The target was a viral outer membrane protein, or possibly one domain of it.

Target sequence: MVFSKHYENDEMNEKHPAIGVEIDNFSIVYTSKNSINKPSVQLAYSDTFYTYGIFDIGYRVGFMTGYRYGTKYANNRWYNGVDLGAGIAPLAAIDISVDTPIPSVKFVTSVTPVVTMFGLKIELW

Starting minibinder: LPFSFRERGREGGGSYLFIYFPKEFFAKILSKYIDENLLKSELDEAIEAAKNPNISSEERFPVGFIIARLIQLLSLIEEEKEKEN

In silico complex, binder last:
Amino acid sequence: MVFSKHYENDEMNEKHPAIGVEIDNFSIVYTSKNSINKPSVQLAYSDTFYTYGIFDIGYRVGFMTGYRYGTKYANNRWYNGVDLGAGIAPLAAIDISVDTPIPSVKFVTSVTPVVTMFGLKIELW
Amino acid sequence: LPFSFRERGREGGGSYLFIYFPKEFFAKILSKYIDENLLKSELDEAIEAAKNPNISSEERFPVGFIIARLIQLLSLIEEEKEKEN
Repeated sequence: MVFSKHYENDEMNEKHPAIGVEIDNFSIVYTSKNSINKPSVQLAYSDTFYTYGIFDIGYRVGFMTGYRYGTKYANNRWYNGVDLGAGIAPLAAIDISVDTPIPSVKFVTSVTPVVTMFGLKIELW
Repeated sequence: LPFSFRERGREGGGSYLFIYFPKEFFAKILSKYIDENLLKSELDEAIEAAKNPNISSEERFPVGFIIARLIQLLSLIEEEKEKEN
């Protein structure tokens, strides 16, 4: 059951360095270590739906890799969450960005049921 | 509800680069480049907005997310300050 996995040990791997691009409404994000310490690619549709002052709120929905059922990720811990086949799991995230003094740069927090990711969002145009 | 989500009108099409950091590294960047007093002011404004009984249901959910993120960001800054002492 996906919910039991998502609420057990929050932040299985708390260190999620990643890099990605979003072009129009589509994004691809790569990380070398996901929540179970495996390489992962996320593919998503994204859009911003709310702006309040220095904040923008958006969503990303799609798929992520590297979540193969039964993968050992810690001593006596195996991944028993969602695996739609070949280690592909559904992705749903809320992105919250905060303006910085540099107009093209924003802080971003991406919140998923499994982990919260922190980083920078840099406008390319 | 076609425009209730665009009261400020800042949203436009675009292309972005995302770079995500470990939480500890993000906290260092956050504490160096964002004024903590600005975040506290924004938190007070968001809390006051959440207290408004006339806030629409479509704004109530995003305001809650903003409050939660502000609390989280301020916590990261405080943790970073404690490491430096």

All structures and effects were computed, with each substitution judged from a predicted interface and nothing measured in the lab.

## Round 1: position 11

The binder loop substitution E11->A was predicted to be tolerated. Glutamate had rested against target T48, whereas alanine made no lasting contact, so that interaction appeared dispensable. The starting design remained the parent.

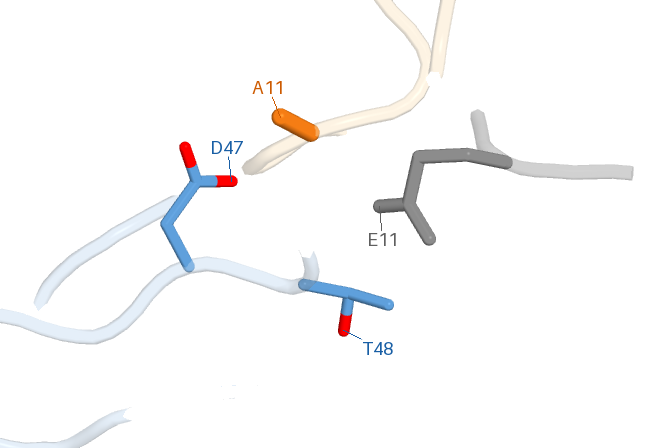
E11->A near target D47 and T48, with the old binder overlaid on the new pose, the old side chain gray, the new one orange and target residues blue. Dashes in these pictures mark polar contacts in a single prediction; the text counts only contacts that most of the models share.

## Round 2: positions 20, 62 and 63

With Y20->F in the binder's strand and P62->L and V63->L in its third helix, the modelled interface improved. F20 gave up the tyrosine's hydrogen bond to target S110 and exchanged target V29 for V108, but kept its backbone pairing with target A18.

L62 reached target F49 and I57 as well as Y50, which proline had already touched, and L63 met target Y52, where valine had made no stable contact. Longer hydrophobic side chains plausibly covered this aromatic patch better, although no substitution was tested alone. This design became the parent.

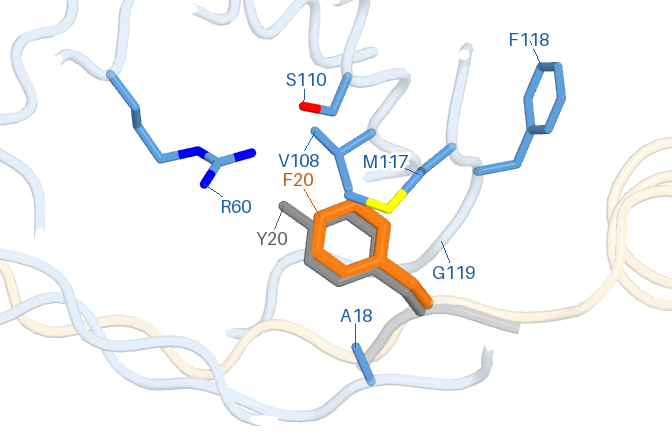
Y20->F among target A18, V108, S110, M117 and F118.

## Round 3: positions 14, 17 and 49

Combining G14->N, L17->E and A49->Y was predicted to be severely damaging. The model could no longer place the binder reliably, and the parent was kept. Binder L17 had paired its backbone with target I122 and lain among target I19, I122 and L124. A carboxylate in that hydrophobic setting was a likely cause, though the changes to loop G14 and helix A49 could have contributed.

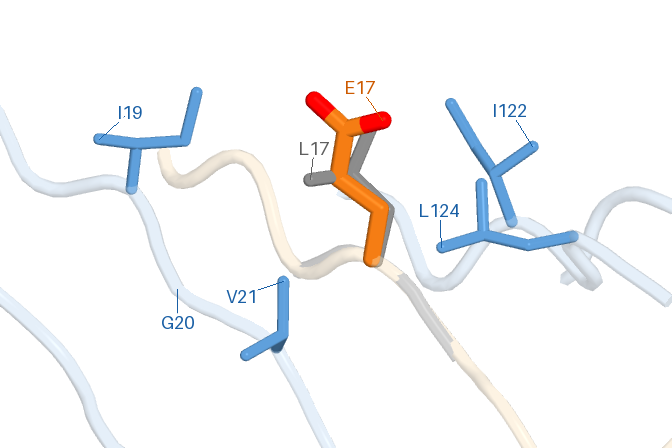
L17->E beside target I19, I122 and L124.

## Round 4: position 69

R69->W, in the binder's third helix, left the modelled interface essentially unchanged. Arginine had touched target I96, T109 and V111. Tryptophan lost V111, added target F55, S97 and V98, and hydrogen-bonded to T109. The broader contact brought no net predicted gain, and the substitution was not carried forward.

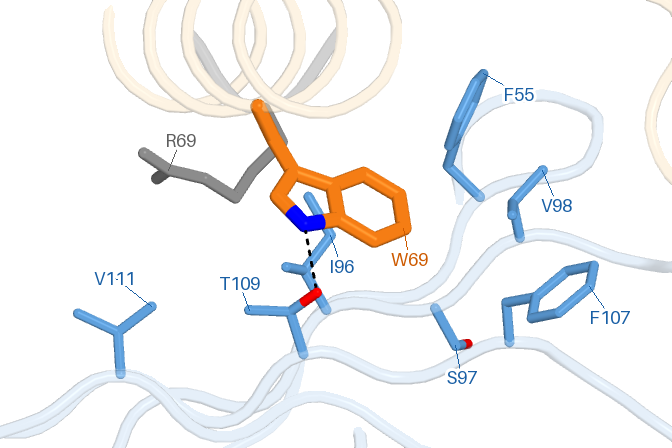
R69->W with target F55, I96, V98 and T109.

## Round 5: positions 19, 26 and 66

The modelled interface deteriorated sharply with I19->T, F26->M and I66->Q, leaving no dependable binding arrangement. In the parent, which was retained, I19 paired its backbone with target L120, F26 lay against target F107, F118 and G119, and I66 sat among target Y50, Y52, F55 and I57. Losing an aromatic ring and making two hydrophobic positions polar may have undermined several parts of the interface at once.

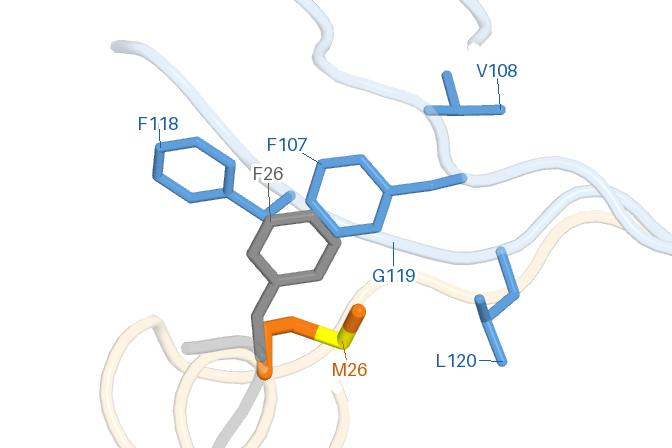
F26->M near target F107, F118 and G119.

## Round 6: positions 6 and 69

R6->K together with R69->F was predicted to be advantageous. Binder loop residue 6 went from grazing target T48, F49 and T51 to having no persistent contact. F69 kept target I96 and T109, lost V111 and added F55, S97 and V98. Binder I34 also gained target V98, and binder A49 settled against target Y52.

Phenylalanine seemed well suited to this largely nonpolar surface. However, tryptophan had reached the same residues without benefit, so the contacts alone did not explain the gain, and K6 may have shared in it. Both substitutions entered the parent.

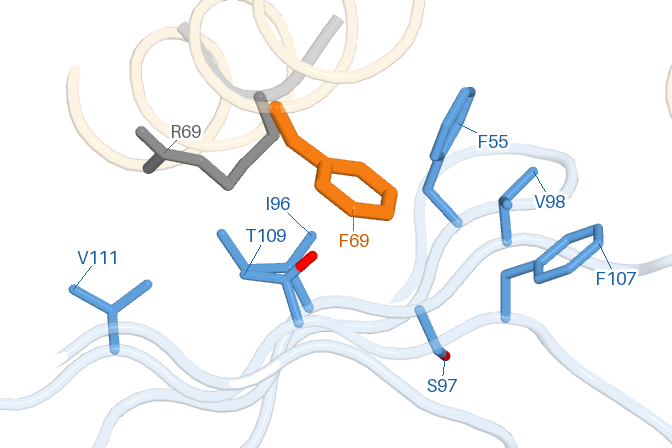
R69->F with target F55, I96, V98 and T109.

## Round 7: positions 20, 42 and 63

F20->M, E42->S and L63->Y together caused a large deterioration of the modelled interface, and the binder's position became uncertain. Its F20 ring had lain among target A18, V108, S110, M117 and F118, while E42 had touched target I54 and F55, and L63 target Y52. Flexible methionine might have filled the ring's site poorly, but the shorter serine or bulkier tyrosine could also have been responsible. The parent stood.

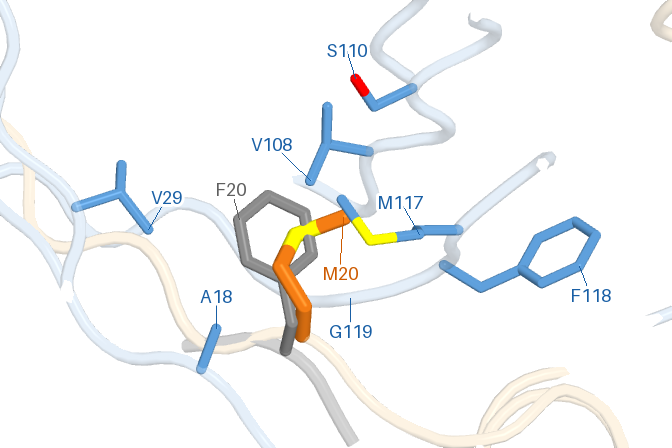
F20->M among target A18, V108, M117 and F118.

## Round 8: position 65

The single substitution F65->M improved the modelled interface. From the binder's third helix, phenylalanine had contacted only target I96, whereas methionine also reached target I57 and I94. A flexible, unbranched side chain probably fitted between these isoleucines better than a rigid ring. M65 was carried forward.

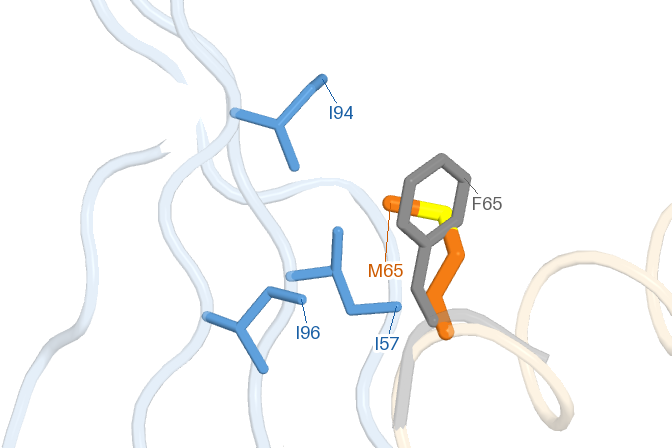
F65->M beside target I57, I94 and I96.

## Round 9: positions 3 and 14

The binder loop substitutions F3->W and G14->H made no appreciable difference to the prediction. Residue 3 traded a glancing contact with target Y50 for one with Y52. H14 preserved glycine's backbone hydrogen bonding to target D24 and added a hydrogen bond to target E123. Position 14 therefore did not seem to require glycine, but neither substitution was kept.

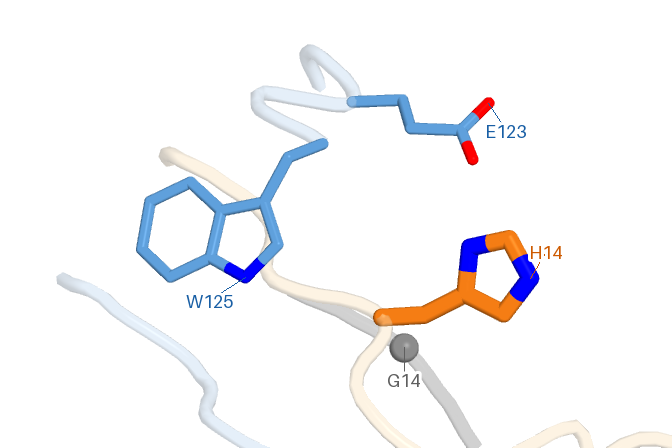
G14->H near target E123 and W125.

## Round 10: positions 19 and 59

Introducing I19->R and E59->K was predicted to be highly damaging, and no reliable complex emerged. Binder I19 had belonged to the paired strand, opposite target L120, and binder E59 had hydrogen-bonded to target Y50. As in round 5, a polar residue at position 19 accompanied a collapse, suggesting a need for hydrophobic character there, although neither round isolated it. The parent was unchanged.

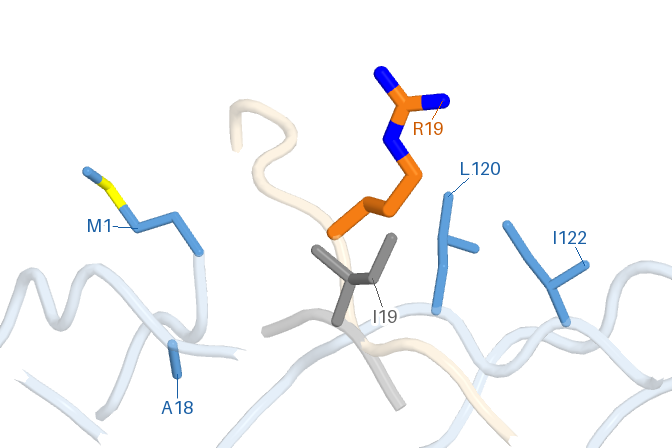
I19->R near target A18, L120 and I122.

## Round 11: position 1

L1->Q was tolerated in the prediction. Neither residue at the binder's N-terminus held a stable contact with the target. The hydrogen bond from binder E59 to target Y50 disappeared without evident cost, suggesting that it mattered little. The parent kept L1.

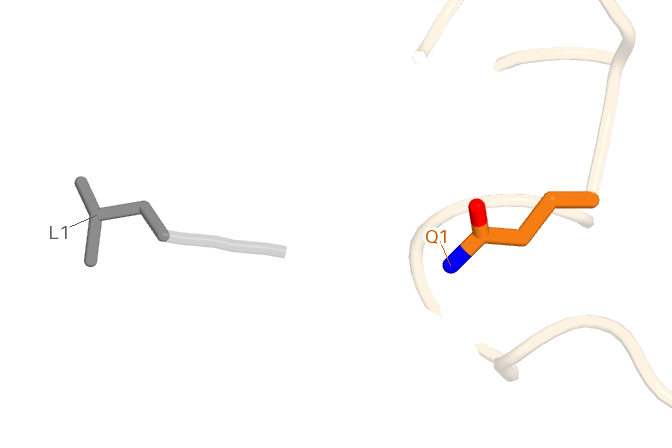
L1->Q with the old binder overlaid on the new pose and no target residue close enough to be drawn.

## Round 12: positions 15, 18 and 49

The modelled interface improved with S15->N, F18->Y and A49->Q. In the binder's strand, N15 kept the backbone pairing with target L124, lost serine's hydrogen bond to target W125 while still touching it, and gained target I23. Y18 retained the ring's contacts with target G20, E22 and K121 and added a hydrogen bond to E22, a natural partner for a hydroxyl.

Q49, like alanine, lay against target Y52. Elsewhere, binder S4 gained backbone hydrogen bonding to target T51, and binder E59 left target Y50. The benefit could not be assigned to any one substitution, and all three passed into the parent.

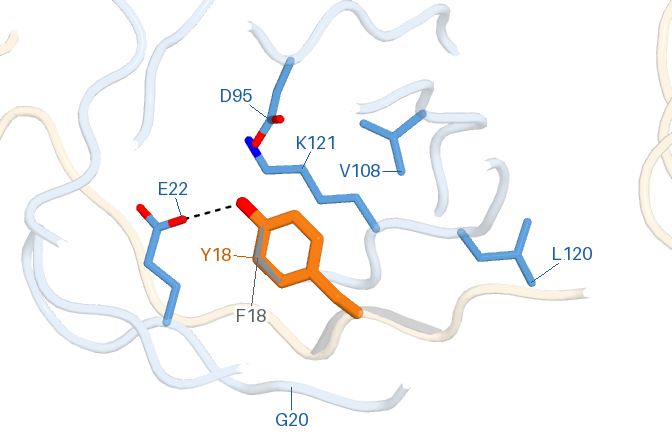
F18->Y with target G20, E22 and K121.

## Round 13: position 75

S75->E had a neutral predicted effect. This position in the binder's third helix had no lasting target contact before or after, which probably left room for a charge. A salt bridge between binder K6 and target D56 was lost with no apparent penalty. The substitution was not adopted.

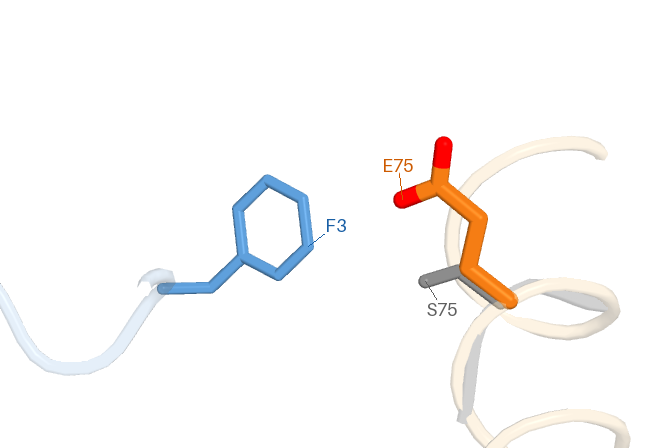
S75->E near target F3.

## Round 14: positions 1 and 3

The pair L1->Q and F3->P was predicted to be tolerated. Binder residue 1 stayed free of the target, and proline gave up the contacts of F3 with target Y50 and Y52. Binder S4 also lost target T51, and binder K6 lost target T48 and D56. The N-terminal loop thus appeared to contribute little. The parent stayed as it was.

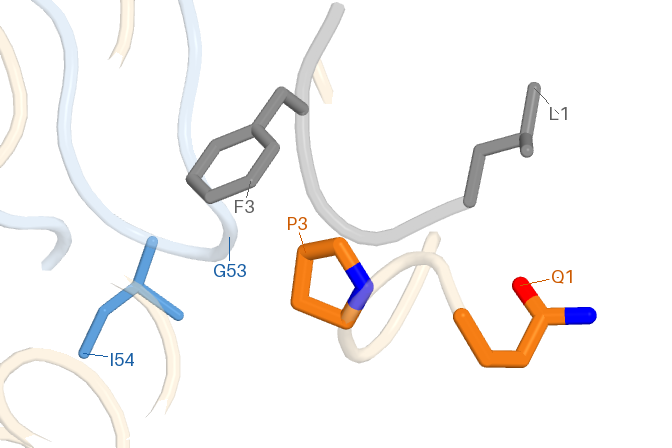
F3->P and L1->Q with target G53 and I54, the old binder overlaid on the new pose.

## Round 15: positions 23, 42 and 69

With K23->V, E42->Q and F69->W, the modelled interface deteriorated. Yet V23 still touched target F118, Q42 still touched target I54 and F55, and W69 kept the phenylalanine's partners while hydrogen-bonding to target T109. Binder E24 gained a salt bridge to target K15. Some N-terminal loop contacts were lost, but similar losses had been harmless in round 14, so the contacts did not explain the decline. The parent was retained.

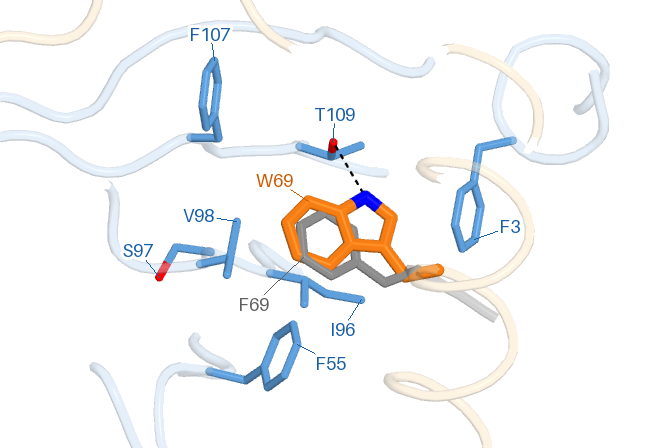
F69->W with target F55, I96, V98 and T109.

## Round 16: positions 45, 69 and 70

E45->D, F69->W and L70->I left the modelled interface about level with the parent's. Binder D45 formed a hydrogen bond involving the backbone with target Y52, which glutamate had only brushed. W69 again hydrogen-bonded to target T109, and I70 kept leucine's contact with target F55. Against these, binder I66 lost target Y52, L76 lost target F118 and K6 lost target D56. Tryptophan alone therefore seemed an unlikely cause of the previous round's decline. None of the three was kept.

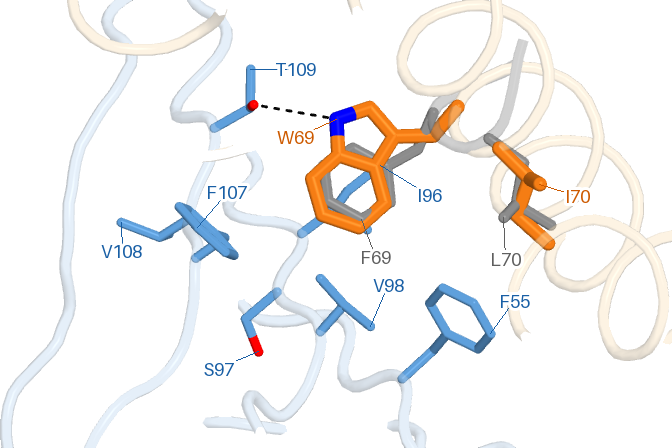
F69->W and L70->I near target F55, I96, V98 and T109.

## Round 17: positions 13, 30 and 69

Together, G13->A, L30->Y and F69->E were predicted to be strongly damaging. Binder A13 lost glycine's hydrogen bond to target N25 and only skimmed target D24, while Y30 remained against target F107. E69 touched target I96 and hydrogen-bonded to T109 but lost F55, S97 and V98. Binder I34, E42 and M65 also lost target V98, F55 and I96, respectively.

A short, negatively charged side chain probably suited this patch less than a ring or arginine's long aliphatic stem, though the other substitutions may have added to the harm. The parent was not replaced.

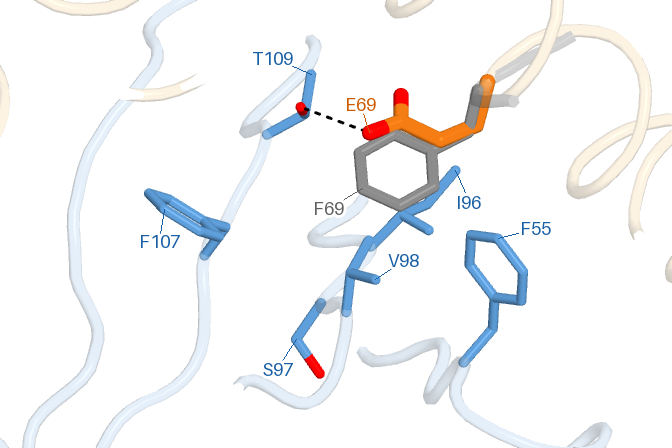
F69->E with target F55, I96, V98 and T109.

## What the predictions favored

The best design came from round 12, and its confidently modelled interface was far better than the starting one. It carried R6->K, S15->N, F18->Y, Y20->F, A49->Q, P62->L, V63->L, F65->M and R69->F.

Final minibinder: LPFSFKERGREGGGNYLYIFFPKEFFAKILSKYIDENLLKSELDEAIEQAKNPNISSEERFLLGMIIAFLIQLLSLIEEEKEKEN

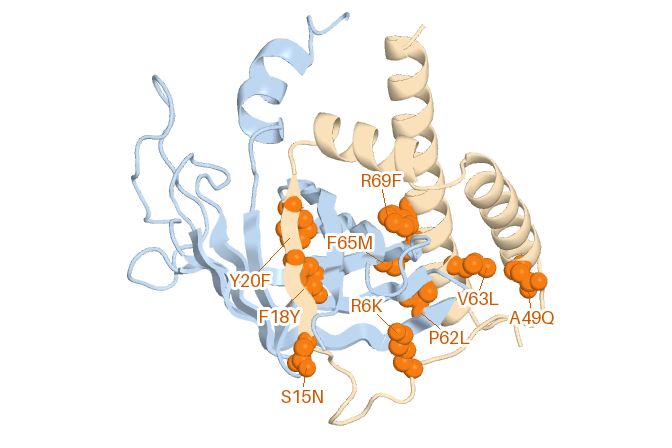
The final complex, with the target pale blue, the binder pale orange and side chains that differ from the start as orange spheres.

The predictions favored a binder strand at positions 15 to 21, paired through its backbone with target A18 to E22 on one side and F118 to L124 on the other. The best design had hydrophobic residues at 17 and 19, a tyrosine at 18 hydrogen-bonded to target E22, and a phenylalanine at 20 beside target M117 and F118. Binder F26, I29, L30 and I34 covered target F107.

They also favored a nonpolar face on the binder's third helix: leucines at 62 and 63 and isoleucine at 66 against the target's F49 to I57 patch, methionine at 65 among target I57, I94 and I96, and an aromatic ring at 69 near target F55 and V98. Only M65 was shown to improve the prediction on its own.

Binder positions 1, 3, 11, 14 and 75 tolerated change, and extra hydrogen bonds did not reliably help. The predictions argued against glutamate at 17 or 69, polar residues at 19 or 66, and replacing the rings at 20 or 26 with methionine, although each of these was seen only alongside other substitutions.